Mutating a minibinder against a polyketide cyclase from Actinomycetota

Target sequence: MRFCVSRQVAASAEDVWDLLTDTAQWPAWGPSITGVEPAAARRLAPGSRGTVRTVLGVKLPYTVTVFKPGRFWAWSVAGVPATGHRVIPLGNGCRVTFTVPWWAPAYLPVCALALRRIERLAAR

Starting binder: DEKYVVINVDNDDDDFLDRLLRFLAELESSTSDSRSKALLKVGAYFAVALRNDDIDSFRRFLRSFFENNEDFDDDFRRFIIRFLGMA

The two are predicted to dock like this:
């Protein structure tokens, strides 16, 4: 059994996808993230790697493990499978879904906070 | 086993976090595994601290939590720290 949180957002799937895949934007919507240092390009691609800094001051390496352009990406953080991020176009915006590992339902509230922040950013 | 539990936060009000916290409390009460209970408790406090923009309160909680759970080895403590960065 796996868990996810989902939010309808009144912005295009393309705009939300840009927020999700631009690492410079991660601190603005990722509540646990204060900084990002991509190893190469700032925008995600298959196999992108880098380092995130957390609100606790810890630096953690990441790798993008699944990348489906315009639709979905997932990552691994410090070698541990982490969240997945999905965008589905709707007639009047999109539906944004964050999935968590089966063992990590405790992260769902943080994901919900992130979705709220994404909505606010996309509405600007 | 590919079933998903989808929690919809198409929020017409601002209490989605309270709903999620109640959901986590129900999971904790039905779980006997101490590591799973620890993750649920830590994750809930973390989310509240992030909502309140008060990470210092979480740092104090986490320090006390580790002190009160000395049975957790260093690998699990490090895992908890990594868990908190998995947004």
């Amino acid at each position: 059994m796996r868990f996810c949180v989902s939010r309808q957002v009144a912005a295009s799937a393309e705009d939300v996808w840009d927020l999700l895949t631009d690492t410079a934007q991660w601190p603005a919507w990722g509540p646990s993230i204060t900084g990002v240092e991509p190893a190469a390009a700032r925008r995600l691609a298959p196999g992108s790697r880098g380092t995130v800094r957390t609100v606790l001051g810890v630096k953690l390496p990441y790798t993008v493990t699944v990348f489906k352009p315009g639709r979905f990406w997932a990552w691994s953080v410090a070698g541990v499978p982490a969240t997945g991020h999905r965008v589905i176009p709707l007639g009047n915006g999109c539906r944004v879904t964050f999935t968590v590992p089966w063992w990590a339902p405790a992260y769902l509230p943080v994901c919900a906070l992130a979705l709220r922040r994404i909505e606010r950013l996309a509405a600007r | 086993d590919e079933k998903y539990v989808v929690i919809n936060v198409d929020n017409d009000d601002d209490d989605f976090l309270d709903r999620l916290l109640r959901f986590l409390a129900e999971l904790e009460s039905s779980t006997s595994d101490s590591r799973s209970k620890a993750l649920l408790k830590v994750g809930a406090y973390f989310a509240v601290a992030l909502r309140n923009d008060d990470i210092d309160s979480f740092r104090r909680f986490l320090r006390s939590f580790f002190e009160n759970n000395e049975d957790f080895d260093d690998d699990f403590r490090r895992f908890i720290i990594r868990f908190l960065g998995m947004a």

All structures here were computed, and every verdict on binding comes from scoring a predicted interface rather than from measurement.

1. R51W+A87S scored level with the starting design, which remained the parent. The binder's Trp51 kept the arginine's contact with target Leu113 and reached Arg116, while Ser87 added side-chain hydrogen bonds to target Ser32 and Tyr107. Binder Phe16 and Leu17 each lost a hydrophobic contact, perhaps offsetting these gains.

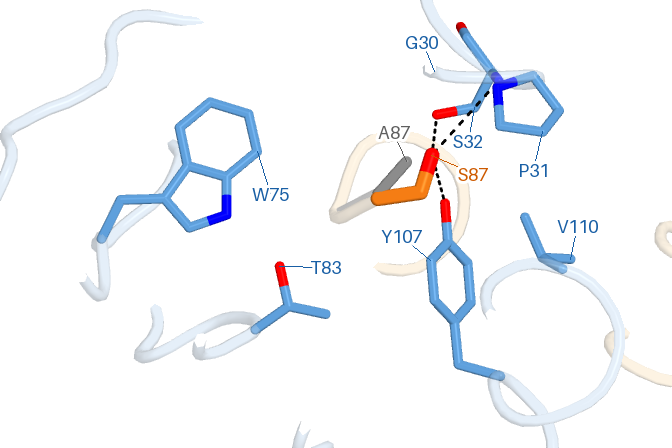
A87S near target Ser32 and Tyr107, with the old side chain gray, the new one orange and target residues blue. Each close-up shows one of several predicted models, with close polar atoms joined by dashes; some don't hold up in repeat predictions, and the text doesn't count them.

2. The predicted effect of L27V+A47Q was strongly negative, and the candidate could not be placed reliably. In the parent, Leu27 and Ala47 lay against target Pro105 and Pro109, respectively. Valine may have fallen short, or glutamine may have been too large and polar for an alanine's space.

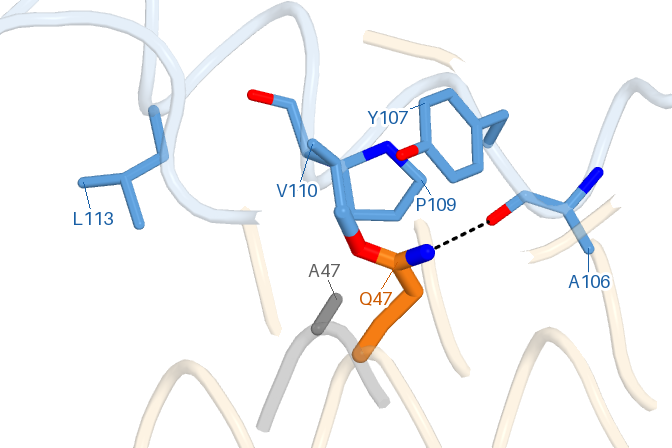
A47Q beside target Ala106, Pro109, Val110 and Leu113.

3. Y4W scored above the parent and replaced it. On the binder's first strand, tyrosine had touched only target Arg2, whereas tryptophan also covered Phe3, Cys4 and Thr99. The broader ring probably buried more of the target's sheet where the strands of the two proteins paired.

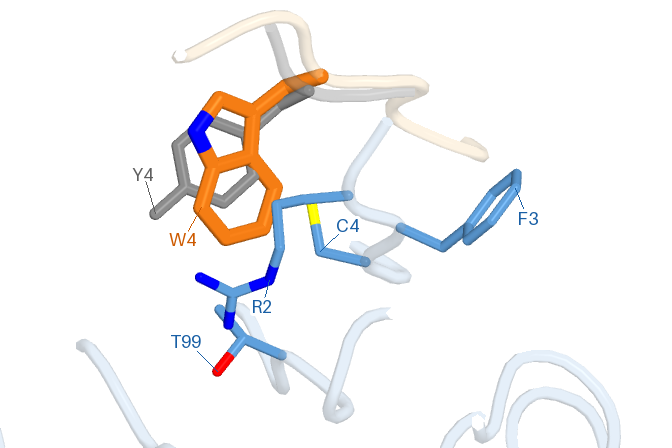
Y4W with target Arg2, Phe3, Cys4 and Thr99.

4. I7F+A87D had a positive predicted effect and became the parent. Binder Phe7 preserved the strand pairing and extended from target Val5 to Leu108. At the binder's C-terminus, alanine had engaged only target Tyr107; aspartate nestled against Gly30, Ser32 and Ile33, hydrogen-bonded to Ser32 and Tyr107, and bonded through its backbone to Thr83 and His85. Either mutation, or both, could explain the gain.

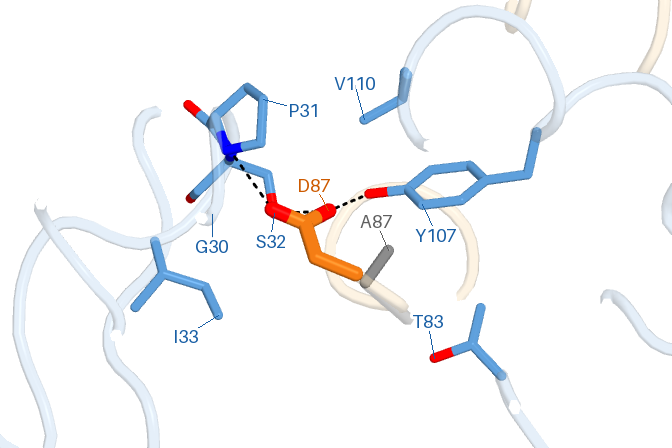
A87D among target Gly30, Ser32, Ile33, Thr83 and Tyr107.

5. E2H+D10N+L50Y+F83A scored far below the parent and gave no trustworthy complex. It removed the acids that had formed salt bridges with target Arg2 and Arg95, along with the ring that had met target Trp103, Ala106 and Tyr107. It also put a bulkier residue where leucine had fitted against target Pro31, Val55 and Val110. The four effects could not be separated.

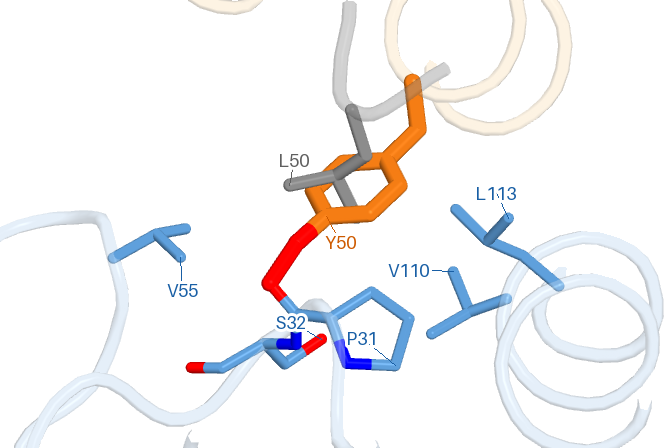
L50Y near target Pro31, Val55 and Val110.

6. For L40Y the predicted effect was neutral, so the parent stayed. Leucine in the binder's second helix had rested on target Ala106, while tyrosine only grazed Pro105 and Ala106. The position apparently had room for a ring but little to offer it.

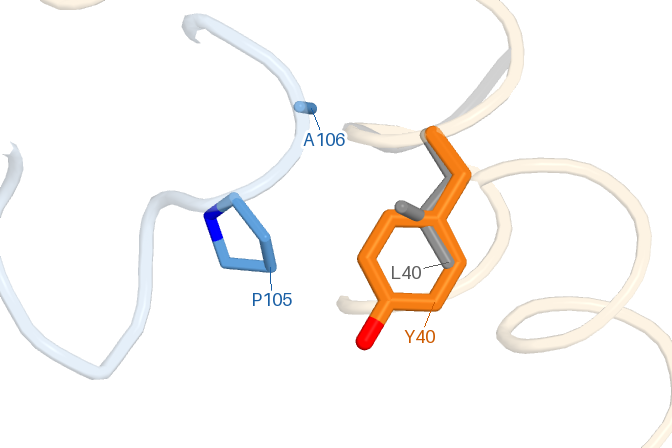
L40Y beside target Pro105 and Ala106.

7. L17E+L40E+R51Q+F79Y fell far below the parent, with its placement left uncertain. The binder's two leucines had covered target Pro109 and Ala106, Arg51 had leaned on Leu113, and Phe79 had met Val80 and Trp103. Placing two carboxylates against this nonpolar surface was a plausible cause, although neither was tried alone.

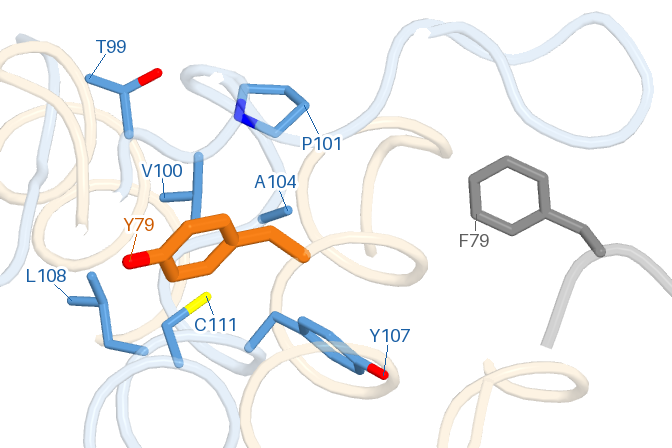
F79Y near target Pro101, Ala104 and Tyr107, with the candidate laid onto the parent's pose.

8. L17A+L40F had a large negative predicted effect. Alanine lost the leucine's contact with target Pro109, and phenylalanine met Pro105 in place of Ala106. Binder Phe16 and Arg51 also lost contacts along that target helix. Since position 40 had tolerated tyrosine, shortening residue 17 was the likelier cause.

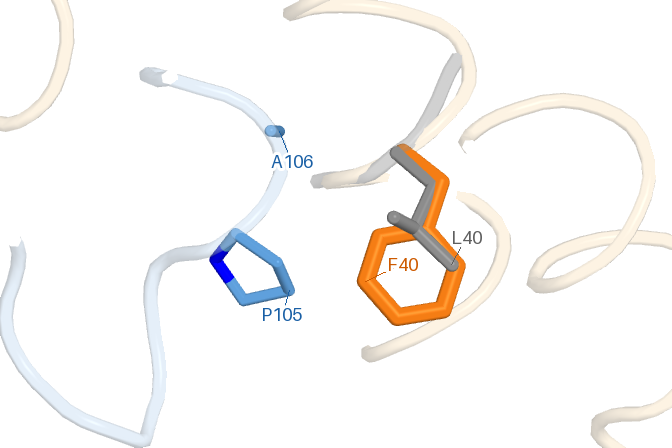
L40F next to target Pro105 and Ala106.

9. With L27V+F58V, the candidate scored far below the parent. Binder residue 27 left target Pro105 and merely brushed Met1, while residue 58 lost its hold on target Leu56. Binder Leu50 and Ile55 also came away from target Val55 and Leu56, suggesting that the smaller side chains loosened a wider hydrophobic patch.

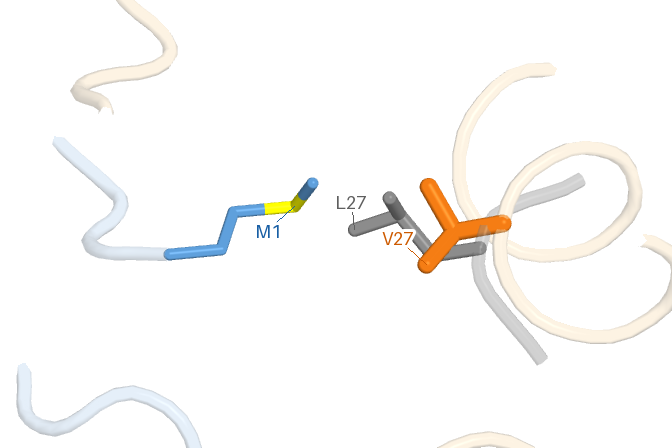
L27V near target Met1, with the old binder laid onto the new pose.

10. The predicted effect of L17Q was negative. Glutamine still lay against target Pro109, as leucine had, and added a hydrogen bond to its backbone, but binder Arg51 lost contact with target Leu113. One new hydrogen bond apparently did not repay the loss of hydrophobic character.

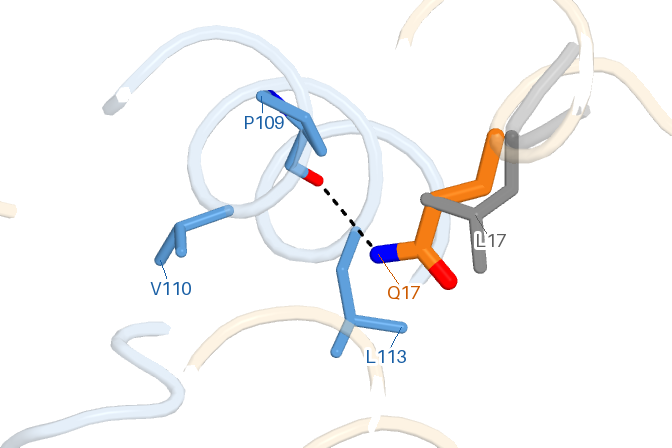
L17Q beside target Pro109, Val110 and Leu113.

11. E2W+D12W+F58W+L84Y scored far below the parent, and no dependable binding mode emerged. The two binder acids had formed salt bridges with target Arg2 and Arg7, while Phe58 and Leu84 had both touched target Leu56. Lost charge pairing or crowding by the larger rings could have been responsible.

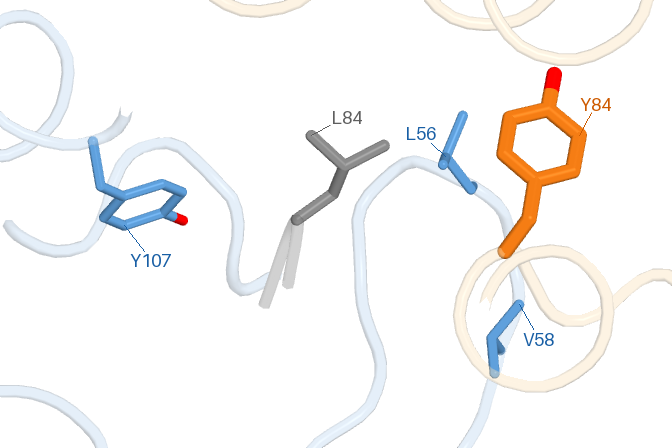
L84Y near target Leu56, Val58 and Tyr107, with the candidate laid onto the parent's pose.

12. W4L+F23V had a strongly negative predicted effect. Binder Leu4 kept target Arg2 and Cys4 but no longer reached Phe3 or Thr99, and Val23 lost the phenylalanine's contact with Phe3. The binder shifted on the target, perhaps because both rings that had rested on Phe3 were gone.

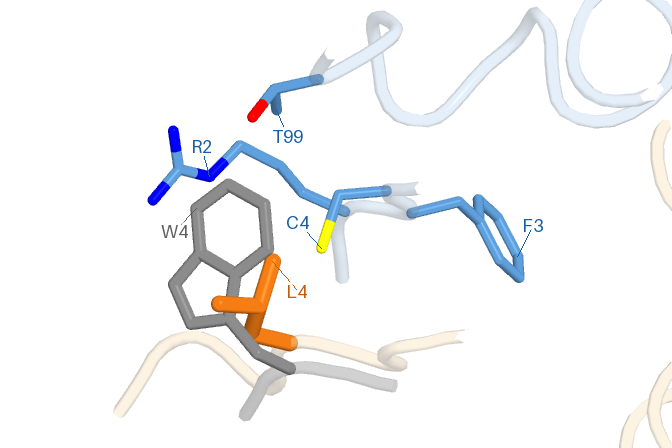
W4L with target Arg2, Phe3, Cys4 and Thr99.

13. D12N+F16L+I81L+F83M landed far below the parent. Binder Asn12 lost the salt bridge to target Arg7, Leu16 kept Ala112 but not Leu113 or Arg116, and Leu81 left Val58. Met83 only skimmed target Val58 and Leu60, away from the phenylalanine's site at Trp103, Ala106 and Tyr107. With losses so widespread, no single cause stood out.

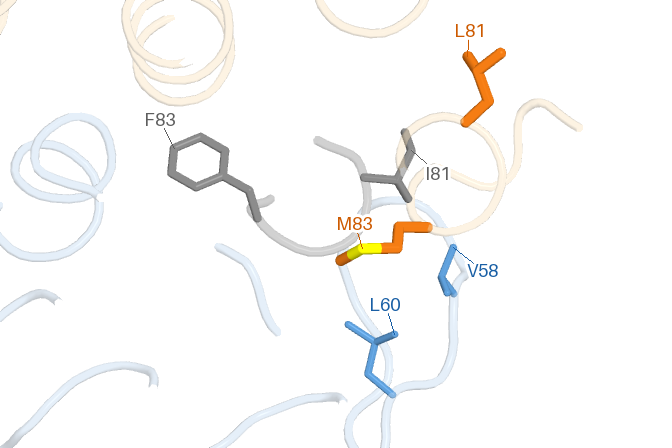
F83M and I81L near target Val58 and Leu60, with the old binder laid onto the new pose.

14. K3E+F16D+L17F+G85A scored above the parent and took its place. Binder Glu3 kept the backbone bond to target Arg2. Asp16 gave up the old ring's contacts, but Phe17 spanned target Pro109 and Leu113, perhaps compensating, and binder Asp13 gained salt bridges to target Arg7 and Arg116. Ala85, like glycine, made only glancing contact with a pocket including target Trp75, Val77 and Tyr107.

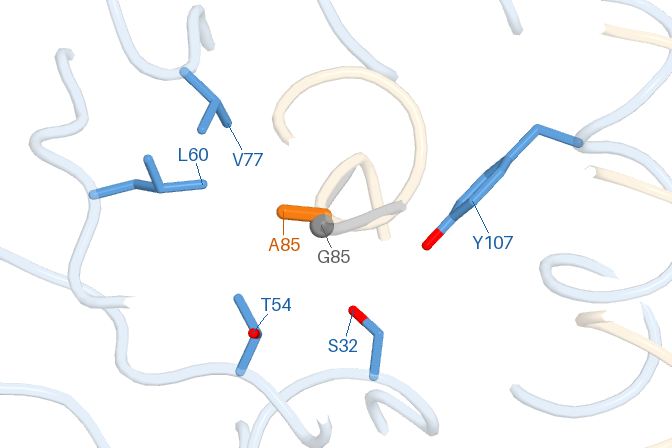
G85A among target Ser32, Thr54, Leu60, Val77 and Tyr107.

15. The reversion A85G had a negative predicted effect, so alanine was retained. Both residues lightly touched the same target residues, and their own contacts did not explain the difference. Alanine favors helices more than glycine does and may have steadied the binder's last helix, where Arg82 lost its bond to target Ala78 upon reversion.

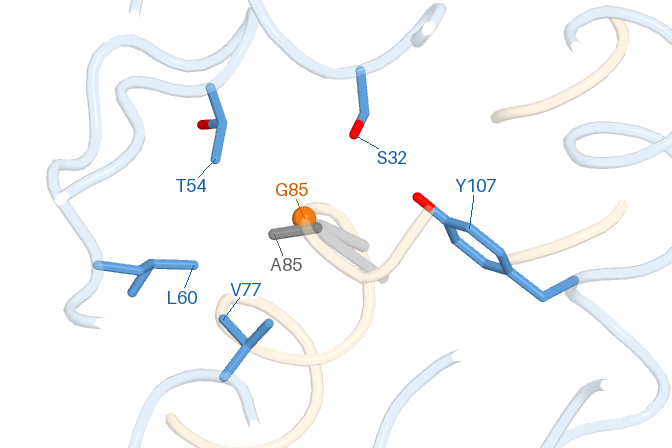
A85G among target Ser32, Thr54, Leu60, Val77 and Tyr107.

16. R82K left the prediction essentially unchanged and was not adopted. Lysine lay against target Ala78 and Val80 as arginine had, but lacked the hydrogen bond to the Ala78 backbone. That bond therefore seemed to contribute little.

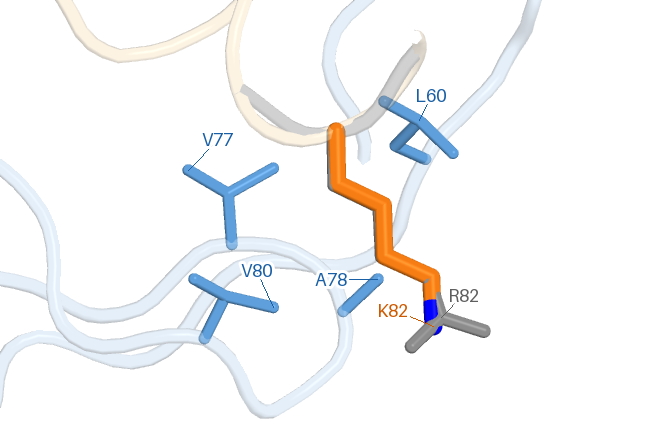
R82K near target Val77, Ala78 and Val80.

Candidate 14 was the best overall. It carried K3E+Y4W+I7F+F16D+L17F+G85A+A87D and scored far above the starting design, with a confidently predicted interface.

Final binder: DEEWVVFNVDNDDDDDFDRLLRFLAELESSTSDSRSKALLKVGAYFAVALRNDDIDSFRRFLRSFFENNEDFDDDFRRFIIRFLAMD

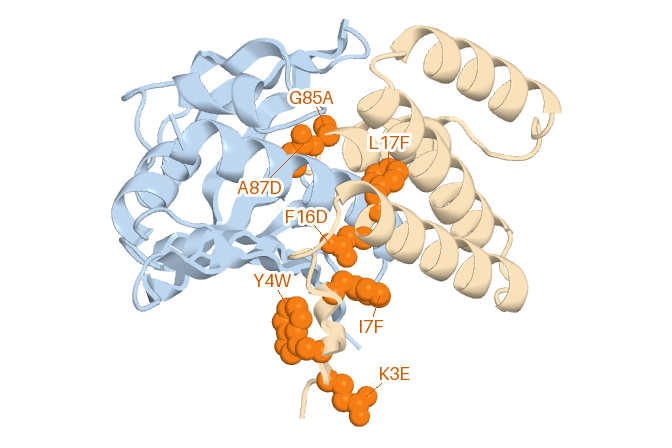
The final complex, with the target pale blue, the binder pale orange and side chains that differ from the start shown as orange spheres.

For this target, the predictions favored a binder strand paired with target residues 2 to 6 and hydrophobic helices covering the stretch from Trp103 to Leu113 and the loop at Val55 and Leu56. The clearest single preferences in the binder were tryptophan over tyrosine at 4, a sizeable nonpolar residue at 17 and alanine over glycine at 85. Phe7 against target Leu108 and Asp87 beside target Ser32 and Tyr107 were favored as a pair. Acids at binder positions 2, 10 and 13 complemented target arginines, although their individual worth was not isolated.

Binder position 40 tolerated tyrosine and 82 tolerated lysine, while Phe16 was dispensable in a design carrying Phe17. The predictions argued against polar or small residues at 17, and against combinations that shrank binder Phe23, Leu27, Phe58 or Phe83 or enlarged Ala47, Leu50 or Leu84, though those mutations were only ever tried in company.